Side chains at the interface of a minibinder and a metal-sulfur cluster assembly factor

Target, a metal-sulfur cluster assembly factor from the Bacteroidota/Chlorobiota group: MAKHFPDFKVRVDIEGQSAGGEGKENKKEEAASPEEIRKVEDDIYELLKQVIDPEIGIDIINLGLIYNIVYDGKKHVYIEMTLSTPACPLSDALVSSVKNIIKTKYPDFDVDVELTFDPPWDTSMISEEGKRRLGMI

Starting binder, a 71-residue minibinder with three helices: QPYDPDFLYNLYRILRFFYRRARRRRAGPVDEEELVEYFYEWVRRNYGPAAASEELERWIRRAIRRLERRR

The predicted pose of the binder on its target:
Amino acid sequence: MAKHFPDFKVRVDIEGQSAGGEGKENKKEEAASPEEIRKVEDDIYELLKQVIDPEIGIDIINLGLIYNIVYDGKKHVYIEMTLSTPACPLSDALVSSVKNIIKTKYPDFDVDVELTFDPPWDTSMISEEGKRRLGMI
Amino acid sequence: QPYDPDFLYNLYRILRFFYRRARRRRAGPVDEEELVEYFYEWVRRNYGPAAASEELERWIRRAIRRLERRR
């Protein structure tokens, strides 16, 4: 067994039985387990449903504006998000709302939000529920 | 010491975040050495010196090159 680092394809498996409880010596007591990380990320995902896009009037999760949520297992949260229009004049307010809703439940977290337009957002990214709320289906 | 695959997966996700930020903020390719140094030091600060090894540095460099190839 090589002592080298695993390949990058480790990153992708969807249904891992991550609860394999061997290896009790999680030397980094400061960091959450993979299961705890997933739980916090899911919780953040649900919290973000409370953030409304002021231009479209539905939440940013159903609009598909959140591209990624990463919790490091300690205090850092990294969010990649986009805007429904690239020149949105309310982008700073929207980013602040994302940070604020997370810090309402996790006040000690450092939330770092990156706006990105790659890939460009379009209406195909809207969830079925979002499309229903907008009368598109 | 060998790194736990789940730990490395999480590091990769964070590195990808920093990589994408670096790409967005530069006109042109990401400076590989600058990002390697930045992320290596970030790991050292957040997880301590034992987590930041020469093997981690090589892993970071490979990860960045993989991210570049997807472009």

The site centered on target strands bearing Val70, Tyr78, Glu80, Asp112 and Glu114, bordered by a loop containing Asp72 and Lys74 and a helix containing Glu41. The binder's first helix lay across this acidic surface, with its second helix near the loop. All structures and binding effects described here, however plausible, were computed rather than measured.

1. R25E reversed the charge of binder Arg25, a first-helix residue that formed a salt bridge with target Glu114. Introduced into the starting design, it produced a predicted loss in binding. No reliable placement on the target emerged, probably because an attraction to Glu114 had become a repulsion.

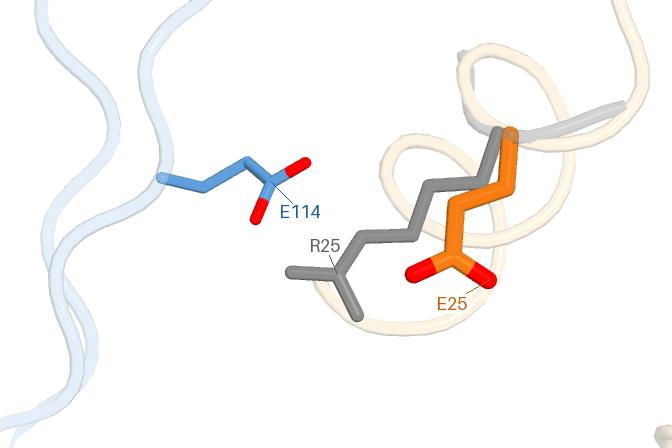
R25E beside target Glu114, with the old side chain gray, the new one orange and target residues blue, as in all the close-ups. Only one of the repeated predictions is pictured each time, with dashes for its possible hydrogen bonds; the description keeps to bonds found in a majority of the models.

2. Y9E replaced binder Tyr9, a first-helix residue without a lasting target contact. In comparison to the running best, the candidate showed a gain in predicted affinity. Glu9 made no lasting contact either, but the binder shifted and its Arg16 formed a salt bridge with target Glu80, suggesting an indirect benefit. Y9E was carried forward.

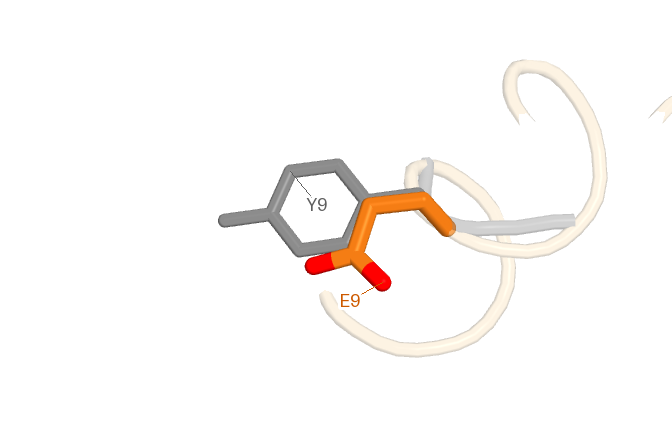
Y9E, with no target residue near enough to draw.

3. E34W put a bulky aromatic in place of binder Glu34, on the second helix and without a steady partner on the target. Modelled engagement of the target waned. The binder moved, but Trp34 found no partner either, so the contacts left the loss unexplained.

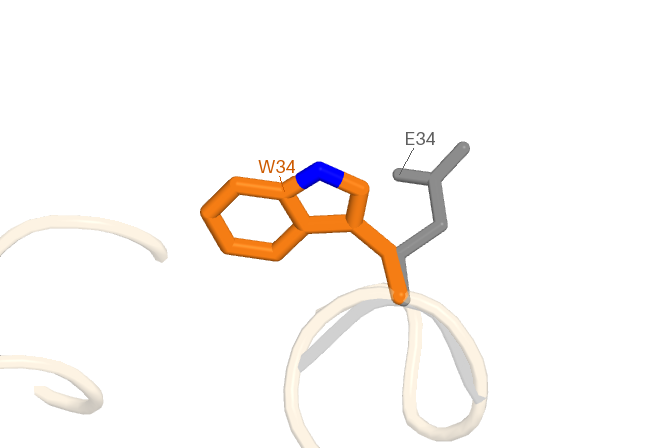
E34W, with no target residue in range.

4. Y38E replaced binder Tyr38, another second-helix residue with no consistent target contact. Given this edit, the binder was expected to bind much worse. It changed position while Glu38 stayed out of the interface. The tyrosine may have supported the binder's own fold, though the contacts could not establish that.

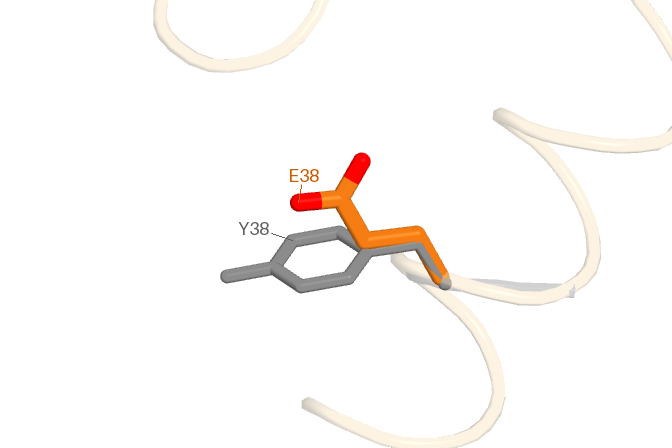
Y38E, with no target residue close by.

5. R13Q+R24L+Y47H changed three interface residues of the binder. Arg13 paired with target Glu41, hydrogen-bonded to the Ile69 backbone and lay against Val70. Arg24 bonded to the target's Leu115 backbone and touched Thr116, while Tyr47 bonded to its Asp72 backbone and rested on Lys74. Judged against the running best, the predicted hold was far looser. No dependable complex was obtained. Removing positive charge from an acidic interface was a plausible cause, but no edit could be singled out.

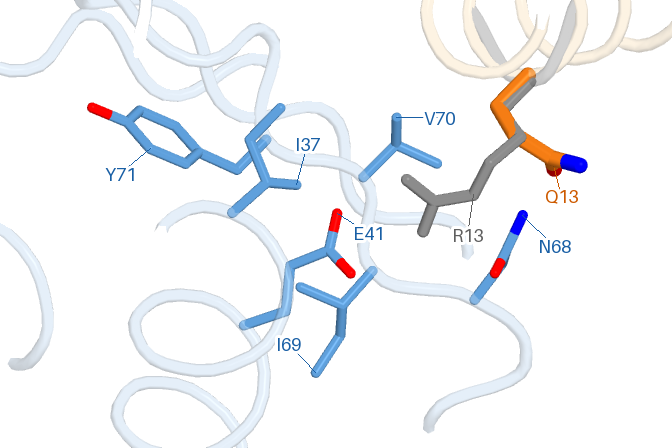
R13Q among target Ile37, Glu41, Ile69 and Val70.

6. R16E+R45H altered binder Arg16, which paired with target Glu80, and Arg45, which had no regular contact from the second helix. Introduced into the running best, the pair produced a large predicted loss in binding. Neither new residue engaged the target, and the shifted binder lost a hydrogen bond from its Arg20 to the target's Asp118 backbone. Repulsion between Glu16 and Glu80 may have contributed.

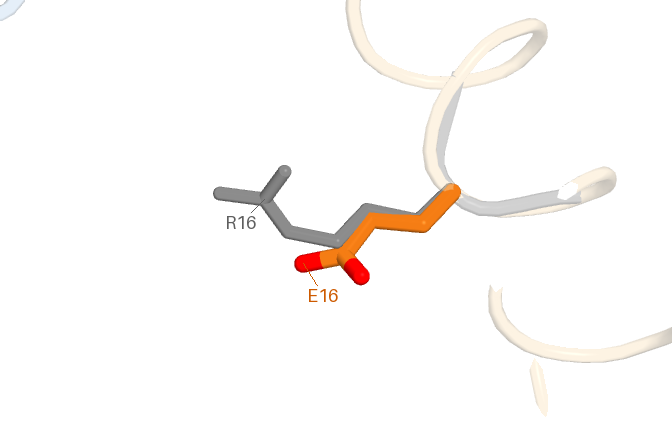
R16E, with no target residue near enough to show.

7. N10K+R13A+R25S edited the binder's first helix. Asn10 had hydrogen-bonded to the target's Tyr71 backbone, Arg13 had engaged Glu41, Ile69 and Val70, and Arg25 had paired with Glu114. Compared with the running best, the candidate showed a steep loss of predicted affinity. Its placement was uncertain. An added lysine apparently could not make up for the specific polar contacts removed.

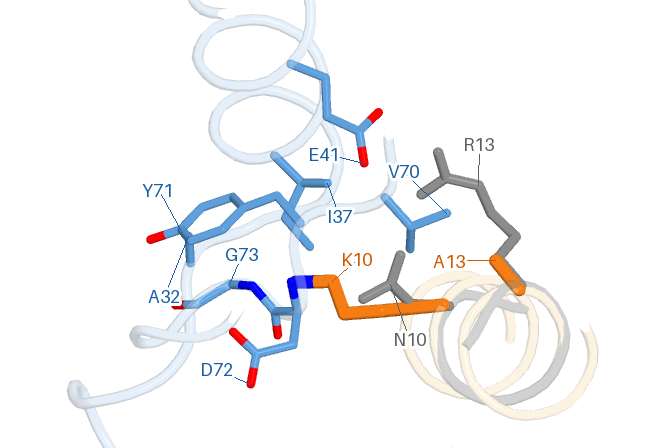
R13A and N10K near target Glu41, Val70, Tyr71 and Asp72.

8. R21F+R24F+E33Y introduced aromatics at three binder positions. Arg21 had formed salt bridges with target Asp112 and Glu114, Arg24 had contacted Leu115 and Thr116, and Glu33, on the second helix, had no steady partner. Computed engagement of the target waned sharply. The binder found no convincing position, perhaps because phenylalanine can neither balance a carboxylate nor donate a side-chain hydrogen bond.

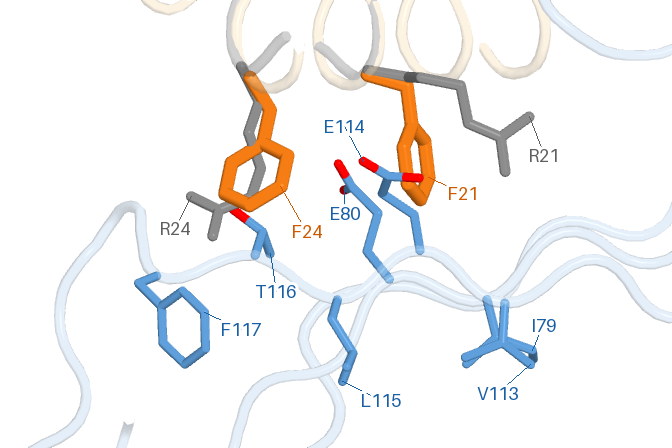
R21F and R24F near target Glu80, Glu114, Leu115 and Thr116.

9. A22G+E37D changed binder Ala22 in the first helix and Glu37 in the second, neither in sustained contact with the target. With these edits, the binder was predicted to bind far worse. The new residues also lacked contacts, but the binder moved, parting its Arg16 from target Glu80 and its Arg20 from the Asp118 backbone. Glycine and aspartate both favor helices less than the residues they replaced, which may have unsettled the scaffold.

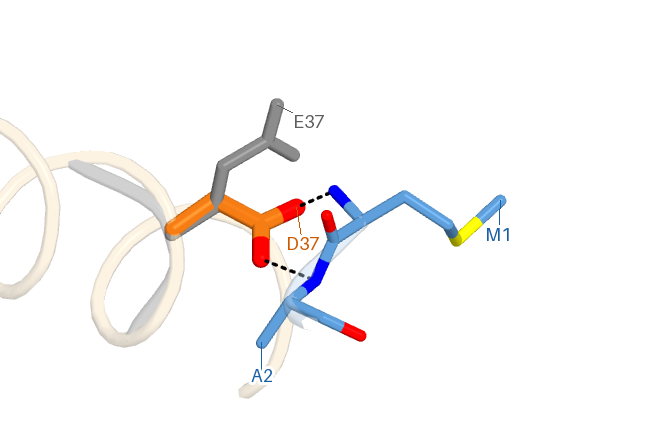
E37D with target Met1 and Ala2.

10. P2S+Y47F replaced binder Pro2, in the N-terminal loop without a stable contact, and Tyr47, which bonded to the target's Asp72 backbone and leaned on Lys74. Judged against the running best, the modelled hold was firmer. In a shifted complex, Phe47 still lay against Lys74, and Ser2 grazed target Ser18, Gly20 and Glu22. The ring at position 47 seemed to matter more than its hydroxyl, although neither edit could take sole credit. Both were carried forward.

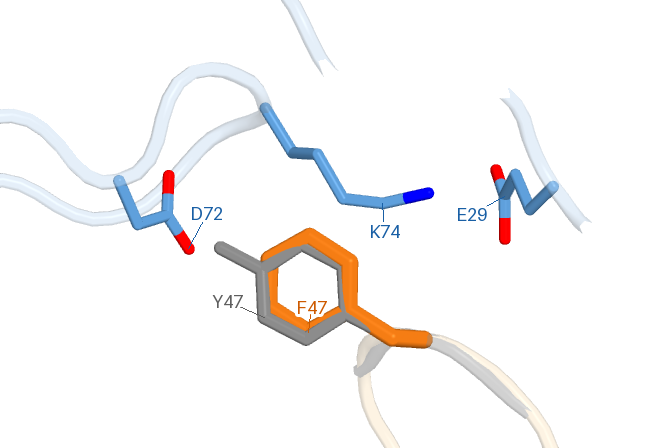
Y47F beside target Glu29, Asp72 and Lys74.

11. F17L replaced binder Phe17, which lay mid-helix against target Tyr78, Glu80, Asp112 and Glu114. Introduced into the running best, it produced a large loss in predicted binding. No trustworthy arrangement remained. Leucine is also hydrophobic, so the site probably needed the broad, flat ring to cover Tyr78 and the aliphatic parts of the surrounding acids.

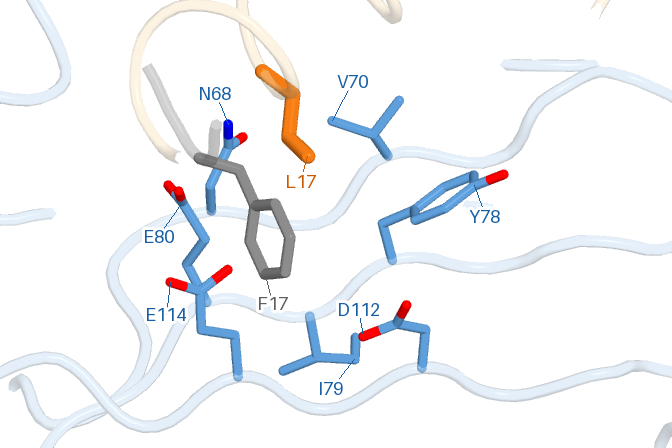
F17L among target Tyr78, Glu80, Asp112 and Glu114.

12. Q1R+N10Y+F17K changed binder Gln1, which brushed target Gly20 and Glu22; Asn10, which touched Ile37 and bonded to the Tyr71 backbone; and Phe17, seated by Tyr78. In comparison to the running best, the candidate showed much lower predicted affinity. The complex was poorly defined. Lysine might have seemed suited to the nearby acids, but losing the ring could explain the result, with the other edits possibly contributing.

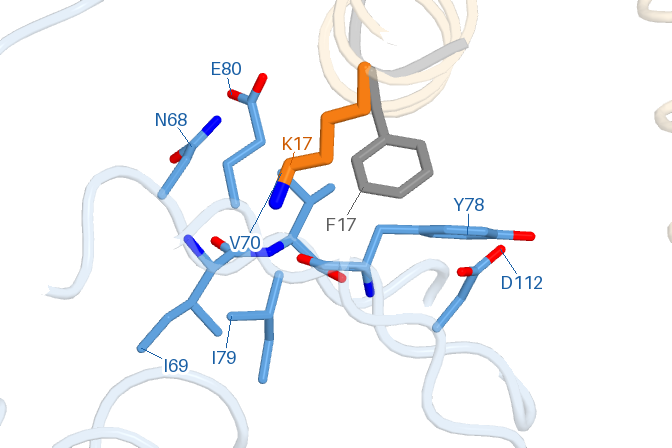
F17K near target Val70, Tyr78, Glu80 and Asp112.

13. L11M+I14V+W42Y altered binder Leu11, which had no steady contact; Ile14, which rested on target Asp72 and Tyr78; and second-helix Trp42, which packed against Tyr78 and hydrogen-bonded to it. Predicted engagement of the target intensified. Met11 skimmed Asp72, Val14 kept its predecessor's partners, and Tyr42 hydrogen-bonded to Asp72 and Tyr78 while packing against His76 and Tyr78. As the binder shifted, its Asn10 and Phe47 also reached Asp72, while its Arg16 let go of Glu80. Smaller side chains at 14 and 42 may have allowed a closer fit to the loop. All three edits were carried forward, their individual effects unresolved.

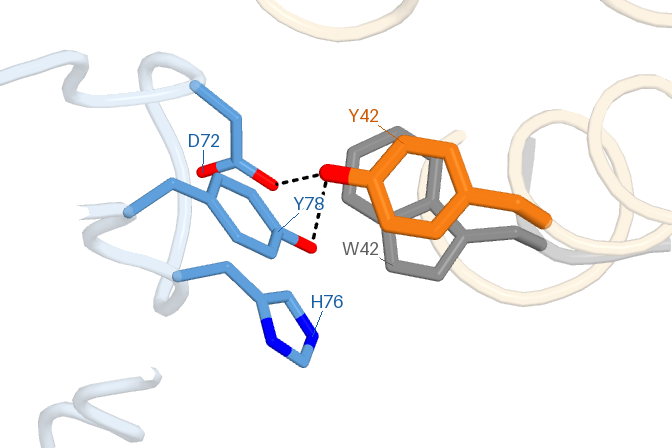
W42Y beside target Asp72, His76 and Tyr78.

14. Q1E placed an acid at the binder's N-terminus, where Gln1 now had no persistent contact. Given this edit, the binder was expected to bind about as well as before. Its position changed, but Glu1 also remained unengaged, consistent with a loose terminus. The edit was not kept.

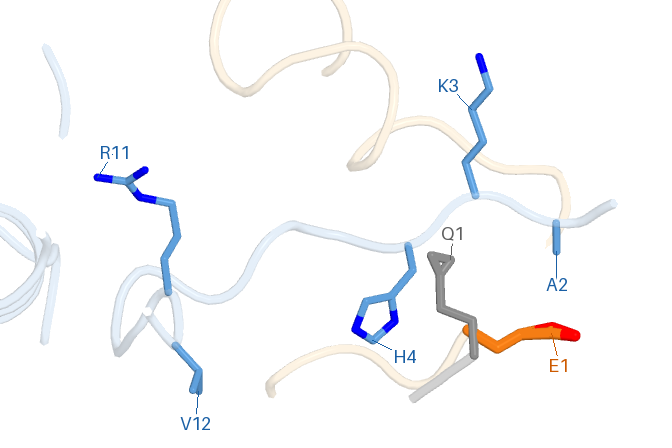
Q1E near target Lys3, His4 and Arg11.

15. R24Y replaced binder Arg24, which now formed a salt bridge with target Glu114 and lay against Glu114 and Thr116. Judged against the running best, the computed hold was much looser. No credible placement was found. This single edit suggested that arginine's charge and flexible reach mattered here, consistent with the earlier combinations that removed it.

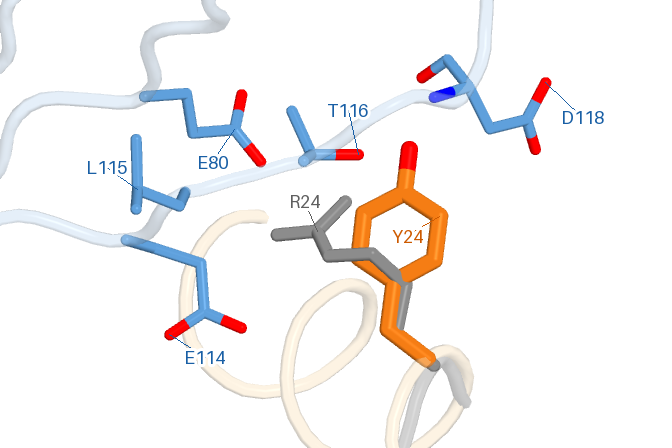
R24Y near target Glu114, Leu115 and Thr116.

16. R13N+F17K+Y42W changed binder Arg13, the partner of target Glu41, Ile69 and Val70; Phe17, which covered Tyr78 and its acidic neighbors; and Tyr42, which contacted Asp72, His76 and Tyr78. Introduced into the running best, these edits produced a large predicted loss in binding. The binder's position could not be resolved. Tryptophan had served at 42 in earlier designs, making the loss of Arg13 or Phe17 the likelier cause.

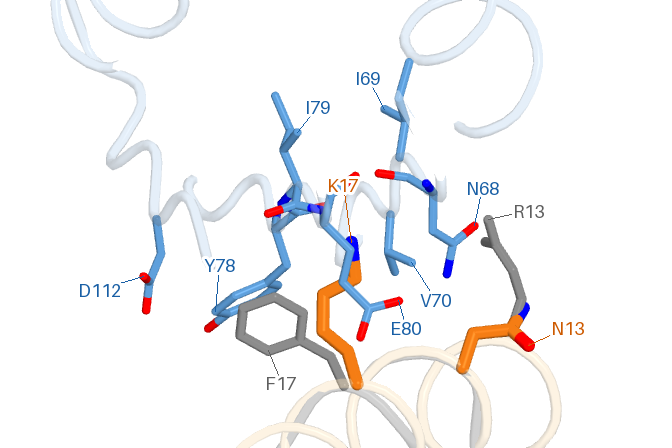
F17K and R13N near target Ile69, Val70, Tyr78 and Glu80.

17. F17Y added a hydroxyl to binder Phe17, the ring lying on target Tyr78, Glu80, Asp112 and Glu114. In comparison to the running best, the candidate showed a loss of predicted affinity, milder than leucine had caused. Tyr17 kept most of the packing and hydrogen-bonded to Asp112. The binder shifted, bringing its Tyr12 against target Val10 and its Trp59 against Val12, but its Arg21 lost the salt bridge to Glu114. Accommodating the hydroxyl apparently cost more than the new contacts returned.

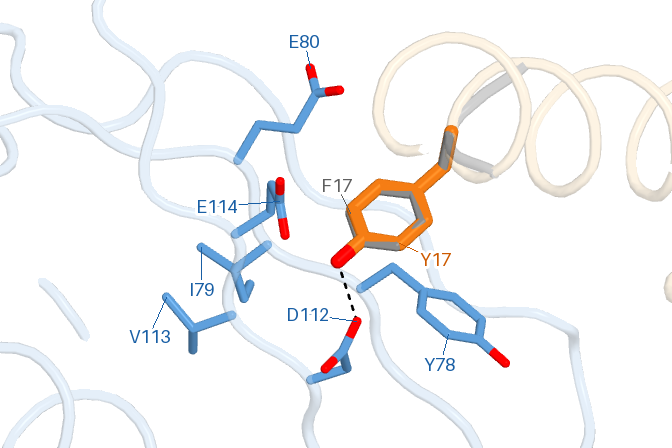
F17Y among target Tyr78, Glu80, Asp112 and Glu114.

18. R20Q+R24T neutralized binder Arg20, which paired with target Glu80, and Arg24, which paired with Glu114 and touched Thr116. Modelled engagement of the target waned greatly. No well-defined complex resulted, probably because shorter, neutral side chains could not replace the salt bridges. The share due to position 20 remained unknown.

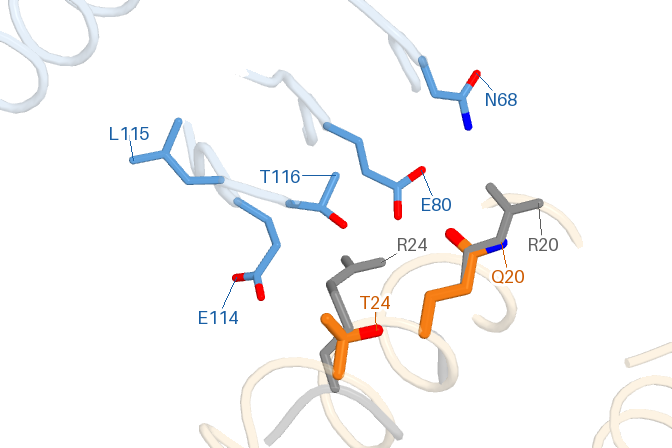
R24T and R20Q near target Glu80, Glu114 and Thr116.

The best design overall was candidate 13, carrying P2S+Y9E+L11M+I14V+W42Y+Y47F. It had a confidently modelled interface and was predicted to bind far better than the starting design.

Final binder: QSYDPDFLENMYRVLRFFYRRARRRRAGPVDEEELVEYFYEYVRRNFGPAAASEELERWIRRAIRRLERRR

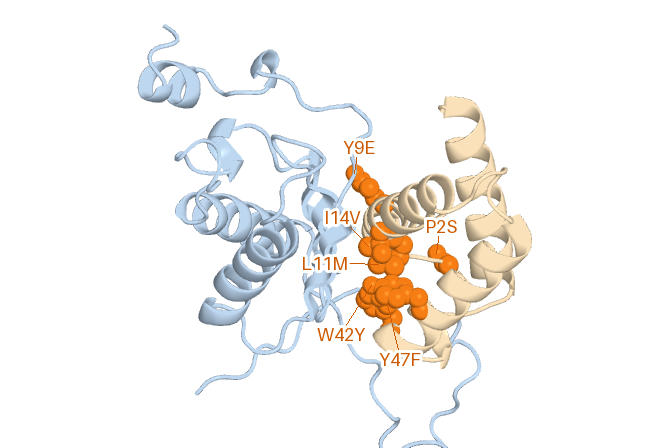
The whole final complex, with the target pale blue, the binder pale orange and side chains that differ from the start as orange spheres.

The predictions favored a hydrophobic center bordered by positive charge. At the center, binder Val14, Phe17 and Phe18 covered target Tyr78, and position 17 preferred phenylalanine to both leucine and tyrosine. Around them, binder Arg13 paired with target Glu41, Arg20 with Glu80, Arg21 with Asp112 and Glu114, and Arg24 with Glu114. The case for arginine was clearest at 24, since 13, 20 and 21 were changed only in combinations.

Along the target's Tyr71 to His76 stretch, the favored design used binder Asn10 and Asn46 for hydrogen bonds, tyrosine at 42 for both bonding and packing, and phenylalanine at 47 against Ala31, Asp72 and Lys74. The predictions argued against removing the interface arginines, placing acids at binder positions 16 or 25, or introducing helix-weakening residues. They also discouraged treating residues outside the interface as free to change: glutamate was favored over tyrosine at binder position 9, but strongly disfavored at 38.